Researcher: The target is a bacterial mRNA interferase toxin of the RelE/StbE family, and the binder is an antibody Fv.

Target sequence: MIYSVKFTHQAEEDIVRLDKPIAQHVSNKIDWLSQSIEYITPFPFGDKYKGKYKLRVGDWRVIYSFEHTTQIITVYAVRHRSEVYKI

Starting design: VH: EVQLLESGGGLVQPGGSLRLSCAVSGITFSRNYFNWVRQAPGKGLEWIGIILPSGGAYYATWAKGRFTISRDNSKNTVYLQMNSLRAEDTAVYYCARDIPGREPIFDFDLWGQGTLVTVSS VL: DIQMTQSPSSVSASVGDRVTITCQSSPSNSDNLVSWYQQKPGKAPKLLIYETSNLQSGVPSRFSGSGSGTDFTLTISSLQPEDFATYYCGGEDQYRFGATFGGGTKVEIK

The predicted pose of the binder on its target:
Amino acid sequence: MIYSVKFTHQAEEDIVRLDKPIAQHVSNKIDWLSQSIEYITPFPFGDKYKGKYKLRVGDWRVIYSFEHTTQIITVYAVRHRSEVYKI
Amino acid sequence: EVQLLESGGGLVQPGGSLRLSCAVSGITFSRNYFNWVRQAPGKGLEWIGIILPSGGAYYATWAKGRFTISRDNSKNTVYLQMNSLRAEDTAVYYCARDIPGREPIFDFDLWGQGTLVTVSS
Amino acid sequence: DIQMTQSPSSVSASVGDRVTITCQSSPSNSDNLVSWYQQKPGKAPKLLIYETSNLQSGVPSRFSGSGSGTDFTLTISSLQPEDFATYYCGGEDQYRFGATFGGGTKVEIK
């Protein structure tokens, strides 16, 4: 099943700030995630982002959650790996 | 026993088309990602693309537009359609599986034996 | 362009020798998701090492991998006759959704 993807205002701002090639790579990996989330084990964050998961895109991380019952993925942020553990 | 078996290679003229097949046995076909990788004679490995269980596919930039990956779950088979072939497409073509269960990290733990495509007039 | 640079391109060695092959990642592969493959003439590649240092099932313990960031190595501690082959590093493309490979290292009999 393909999940619907929703973006928070912060996630949209994060993506707009990315260099074009990086933004395209992020978009492709989110598209892959929407088609694959039922078949994979997501990587959870630790206590800092409890209830959220990370998707690696090169040196960047997409912070997201999902709900199987509604089949929605929510993207909260896109951050460089060096800043992920500061939040 | 788990196997990936490519077929459909052969001699083709420049500008021609060819469809390769990868028959899959011994694993749950419908839940696996499959990749195509090629190797020109005497050269290194080159990734072509991946197909998802959903039928969605992603390609190397150079392959997009000329190469199309598809799958038939009823036949446990992955296909590579190659169009507008050129001499530089001469290679052995492999299908391969990424280790399943996570995002693709492209650790290809299972490979077919490959099928040779020769593009020559 | 090229994200993984292997060196040397070839090495001439004797049975029993220690062989080290390097793979330099540009940009950095900070998640340590580099794999190593062995390929013999006329055969498909065979996965040896995944995620930098994990030995694939059925691969002899004389093979090991290490590294982090930009520099990754495959080591064969005591070369055997069946180890004469070409070796490739590989992994996730850092710029695009896809895979990339090093150029290969041919290990030959001295």

How does it sit?

Modeller: All structures and binding effects here are computed, not measured. Antibody residues are marked HC (heavy chain) or LC (light chain) and numbered sequentially along each; unmarked residues are the target's.

HC Leu52, HC Tyr58, HC Pro104 and LC Phe97 surround Trp32 on a target helix. HC Glu103 and LC Glu92 form salt bridges with Lys29 and Arg56, while LC Asp31 pairs with Arg56, Arg61 and Arg81. CDR-H2 hydrogen-bonds to Asp31 and Gln35, and the CDR-L3 backbone to His25. Each mutant is compared with the incumbent, the best design so far.

Researcher: What does HC R102H/I105D do in CDR-H3?

Modeller: It comes out behind in the prediction. HC Arg102 originally rests against Phe43, and HC Ile105 grazes Arg56. The mutant cannot be placed reliably, so the cause is unclear.

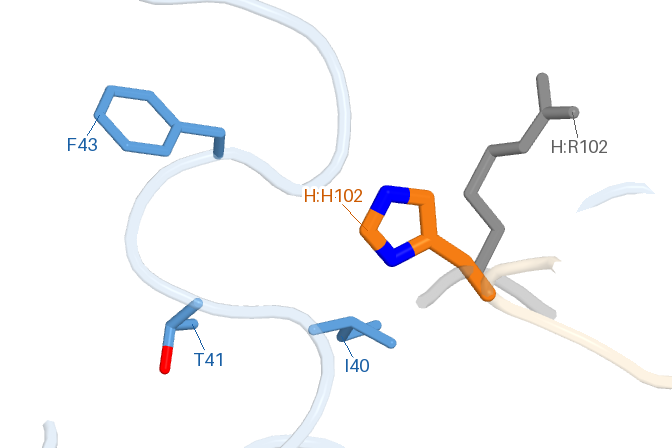
HC R102H near Ile40, Thr41 and Phe43, with the old side chain gray, the new one orange and target residues blue. Dashes in these pictures mark polar contacts in a single prediction; the discussion ignores those that don't recur across predictions.

Researcher: And LC Q94D/R96S, in CDR-L3?

Modeller: Predicted affinity falls sharply. In the incumbent, LC Gln94 skims His25 and Gly58, and the LC Arg96 backbone bonds to His25. The loop becomes more negative, but no dependable pose shows the consequences.

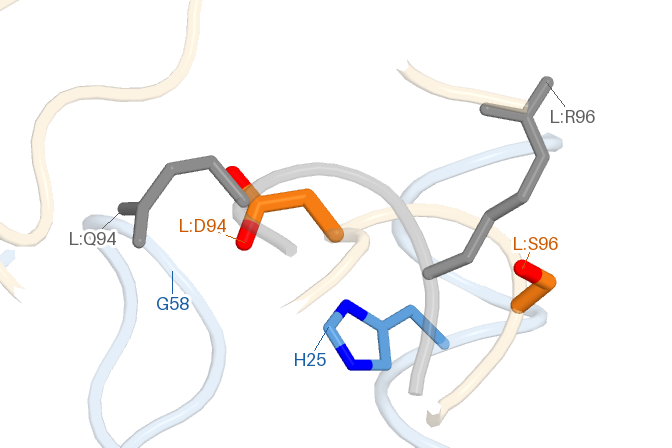
LC Q94D/R96S with His25 and Gly58.

Researcher: What about HC I105P with LC S30D?

Modeller: This mutant outperforms in silico and becomes the incumbent. HC Pro105 takes over from HC Pro104 against Trp32, and HC Glu103 gains Ile40 and Leu55. In CDR-L1, LC Asp30 replaces LC Asp31 as the salt-bridge partner of Arg81, despite lying near the like-charged Asp59. Either the ring packing or the new charge pairing could be responsible.

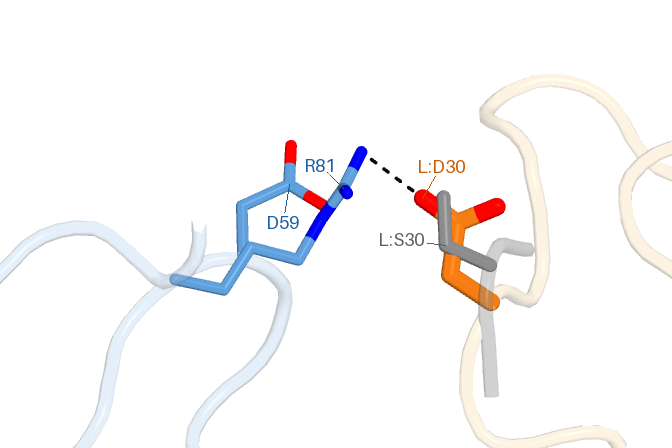
LC S30D with Asp59 and Arg81.

Researcher: How does HC Y33L/Y58E fare, in CDR-H1 and CDR-H2?

Modeller: It is predicted to weaken binding greatly. Both tyrosines lie against Trp32, with HC Tyr33 bonding to Ser36 and HC Tyr58 to Asp31 and Gln35. The new pose is uncertain, but removing aromatic rings and putting an acid near Asp31 are plausible costs.

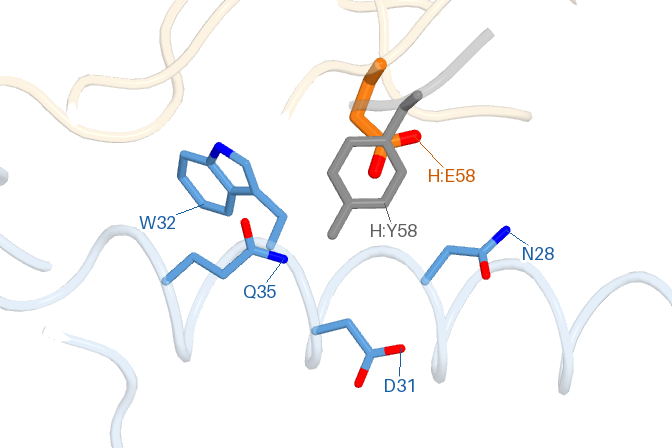
HC Y58E with Asn28, Asp31, Trp32 and Gln35.

Researcher: And HC S54H/E103L?

Modeller: It underperforms badly in silico. HC His54 touches Met1 and Ile2 but lacks the serine's bond to Gln35. HC Leu103 keeps contact with Ile40 but cannot form the glutamate's salt bridges to Lys29 and Arg56, probably a serious loss.

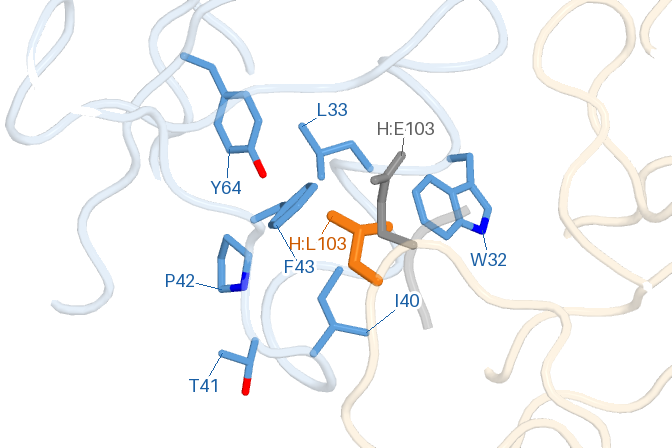
HC E103L with Trp32, Ile40, Phe43 and neighbouring residues.

Researcher: What happens with HC G56S and LC D31E?

Modeller: Predicted affinity rises, and both substitutions are kept. HC Ser56 bonds to Asp31, where glycine only brushed Gln35. LC Glu31 retains the Arg61 salt bridge, adds another to Lys54 and hydrogen-bonds to Tyr85. The longer acid may reach these basic strand residues more easily, though its share of the gain is unknown.

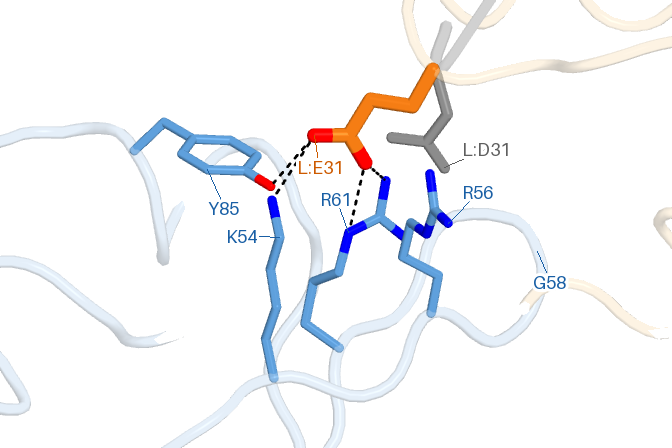
LC D31E with Lys54, Arg56, Arg61 and Tyr85.

Researcher: HC S54M with LC Q94D?

Modeller: That comes out far behind in the prediction. HC Met54 exchanges hydrogen bonds to Gln35 for contact with Ile2. LC Asp94 gains a backbone bond to His25 as LC Tyr95 loses its own. Either rearrangement could be costly.

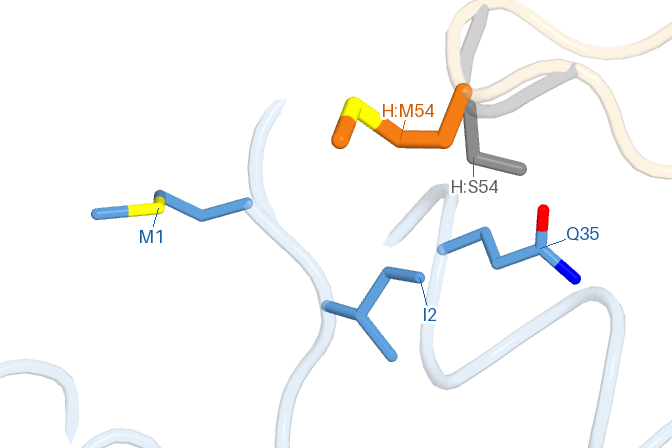
HC S54M with Met1, Ile2 and Gln35, the old binder laid onto the new pose.

Researcher: And HC I99L with LC Q94D?

Modeller: Predicted affinity drops steeply. HC Ile99 has no lasting target contact, and LC Gln94 only marginal ones. With no trustworthy mutant pose, contacts do not explain this result.

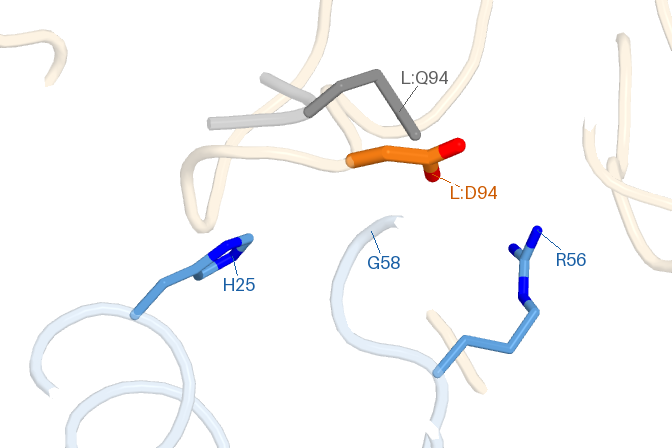
LC Q94D with His25, Arg56 and Gly58.

Researcher: What of HC P53G with LC Y95R?

Modeller: The pair is predicted to strengthen binding and is carried forward. HC Gly53 makes a backbone bond to Gln35, which proline hardly reached, perhaps because glycine lets CDR-H2 adjust. LC Arg95 preserves the backbone bond to His25, and HC Glu103 settles against Lys29.

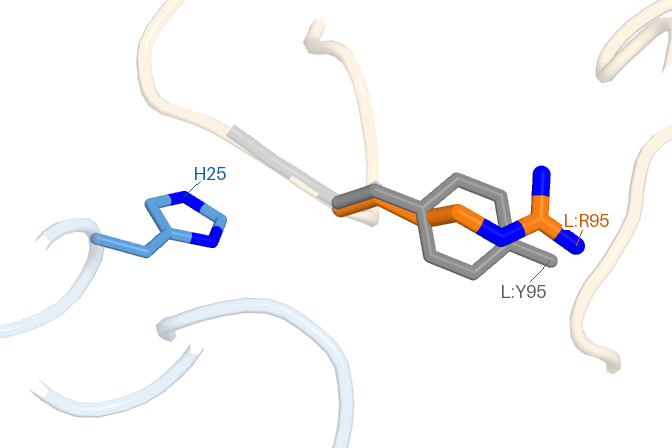
LC Y95R with His25.

Researcher: How about LC Q94D/R95Y?

Modeller: It underperforms by a wide margin in silico. LC Asp94 stays against Gly58 and gains a salt bridge to Arg56, but the restored LC Tyr95 loses the His25 bond, and HC Glu103 no longer nestles against Lys29. An added salt bridge need not mean a net gain.

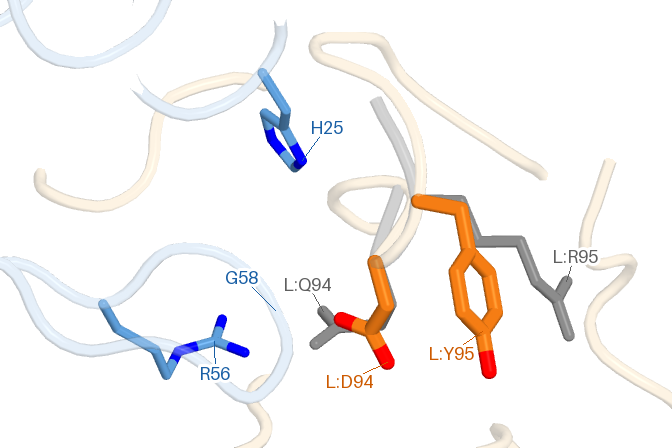
LC Q94D/R95Y with His25, Arg56 and Gly58.

Researcher: And HC Y33F with LC D93E?

Modeller: Predicted affinity is essentially unchanged, so the incumbent stays. HC Phe33 keeps the Trp32 contact without the tyrosine's bonds to Gln35 and Ser36, suggesting that the ring matters more than the hydroxyl. LC Glu93 remains peripheral to His25. LC Arg95 loses its His25 bond, possibly offset by new packing elsewhere.

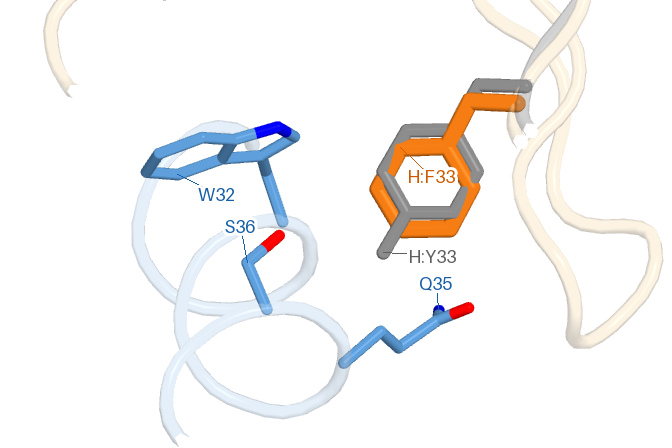
HC Y33F with Trp32, Gln35 and Ser36.

Researcher: What does HC G53P with LC Q94D give?

Modeller: A large fall in predicted affinity. Restoring proline removes that position's backbone bond to Gln35, while HC Tyr33 loses its bond to Gln35 and HC Glu103 its backbone bond to Arg56. LC Asp94 adds a backbone bond to His25, apparently without compensating.

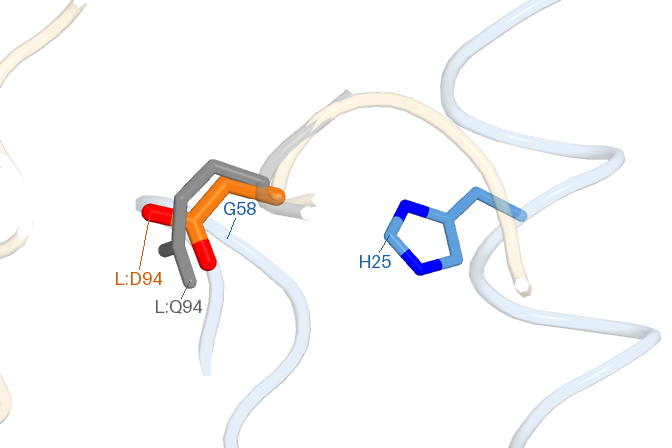
LC Q94D with His25 and Gly58.

Researcher: HC Y58K with LC R96I?

Modeller: The prediction puts it far behind. HC Lys58 forms a salt bridge with Asp31 but gives up the tyrosine's packing against Asn28. LC Ile96 loses the backbone bond to His25 and merely grazes Asn28. Both may loosen the fit along this helix.

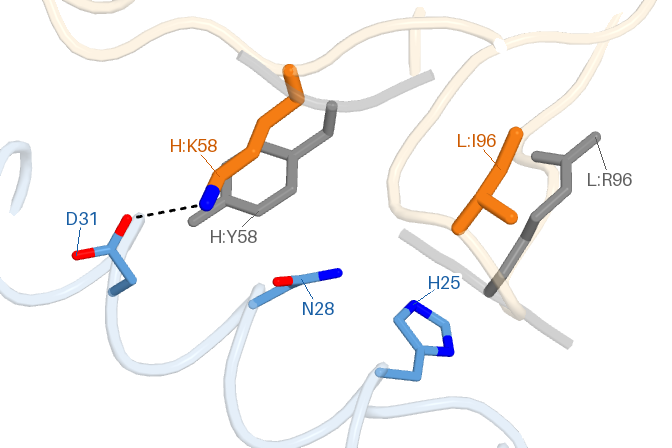
HC Y58K and LC R96I with His25, Asn28 and Asp31.

Researcher: And HC G101M/P105Q, in CDR-H3?

Modeller: Binding is predicted to weaken markedly. In the incumbent, HC Gly101 skirts Tyr39 and Ile40, and HC Pro105 lies against Trp32. The mutant's placement is unresolved; replacing glycine and proline could alter the loop's shape.

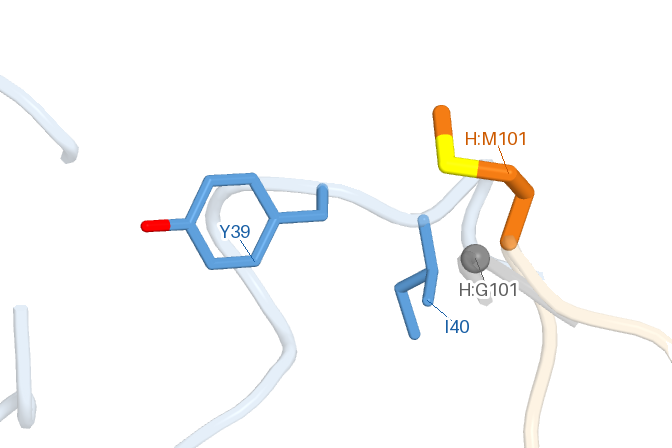
HC G101M with Tyr39 and Ile40.

Researcher: What about HC S54H with LC E31Q?

Modeller: It underperforms heavily in silico. HC His54 keeps the Gln35 bonds and adds bonding to Asp31. LC Gln31 still hydrogen-bonds to Arg61 but loses the salt bridges and the Tyr85 bond. The missing charge seems the likelier cause, though histidine may contribute.

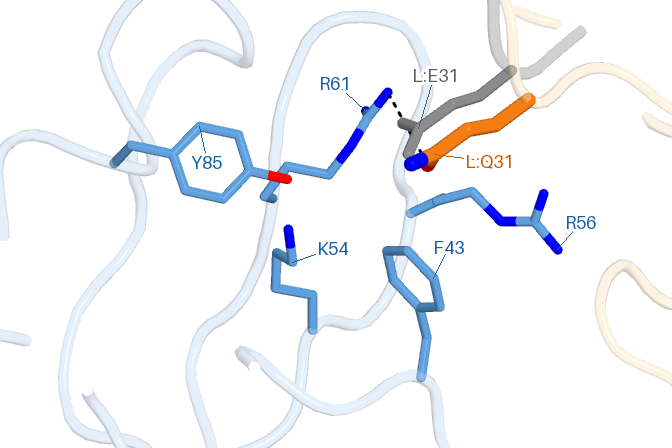
LC E31Q with Lys54, Arg56, Arg61 and Tyr85.

Researcher: How does HC L52I/P104L do?

Modeller: Predicted affinity falls a long way. HC Leu52 normally fits against Trp32 and Gln35, while HC Pro104 lightly touches Lys29 and Arg56. No reliable pose emerges, so altered branching or lost loop rigidity remain guesses.

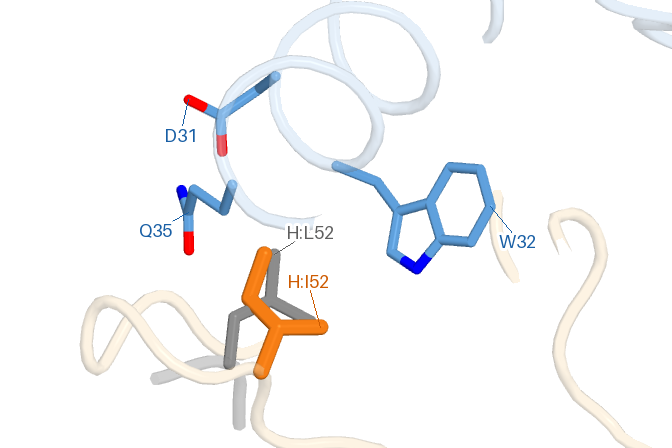
HC L52I with Asp31, Trp32 and Gln35.

Researcher: And LC S28Q/F97Y?

Modeller: It comes out well behind in the prediction. LC Gln28 keeps the backbone bond to Arg81. LC Tyr97 still meets Asn28, Lys29 and Trp32 but loses the backbone bond to His25, and HC Ser56 and HC Glu103 lose contacts too. The added hydroxyl may be hard to accommodate.

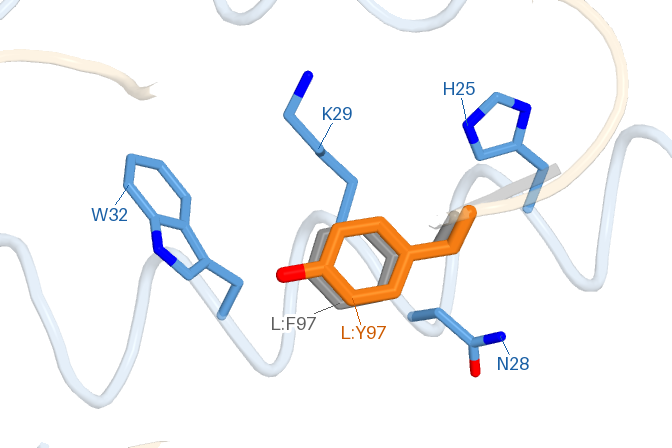
LC F97Y with His25, Asn28, Lys29 and Trp32.

Researcher: Which design is best overall?

Modeller: The one carrying HC P53G/G56S/I105P and LC S30D/D31E/Y95R. It comes out far ahead of the start in the prediction, with a confidently modelled interface.

Final design: VH: EVQLLESGGGLVQPGGSLRLSCAVSGITFSRNYFNWVRQAPGKGLEWIGIILGSGSAYYATWAKGRFTISRDNSKNTVYLQMNSLRAEDTAVYYCARDIPGREPPFDFDLWGQGTLVTVSS VL: DIQMTQSPSSVSASVGDRVTITCQSSPSNDENLVSWYQQKPGKAPKLLIYETSNLQSGVPSRFSGSGSGTDFTLTISSLQPEDFATYYCGGEDQRRFGATFGGGTKVEIK

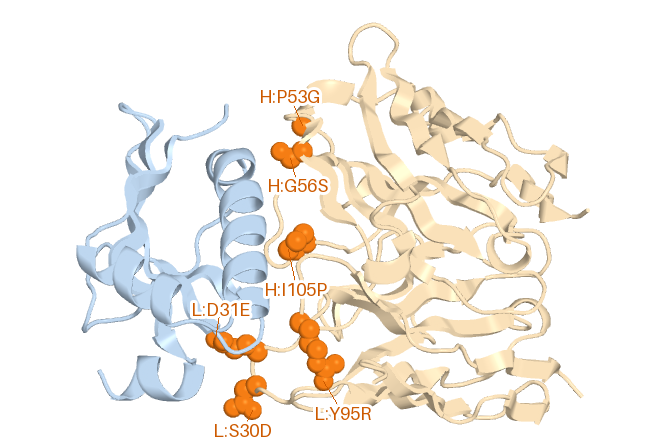
The final complex, with the target pale blue, the binder pale orange and side chains that differ from the start as orange spheres.

Researcher: What does this target want from a binder?

Modeller: The substitutions come in pairs, so individual preferences are inferences. Around Trp32, the predictions favor rings and nonpolar side chains: an aromatic at HC 33, HC Leu52, HC Pro105 and LC Phe97. Along Asp31 and Gln35, they favor small hydrogen-bonding residues, HC Gly53, HC Ser54 and HC Ser56, beside HC Tyr58. The basic patch of Lys29, Lys54, Arg56 and Arg61 suits glutamates at HC 103, LC 31 and LC 92, while His25 is held by the backbone of LC 95 to 97.

They disfavor neutralizing HC Glu103 or LC Glu31, putting a charge at HC 58, enlarging HC Ser54 and replacing the CDR-H3 prolines. They also favor keeping LC Gln94, since every mutant with aspartate there falls far behind, whatever accompanies it.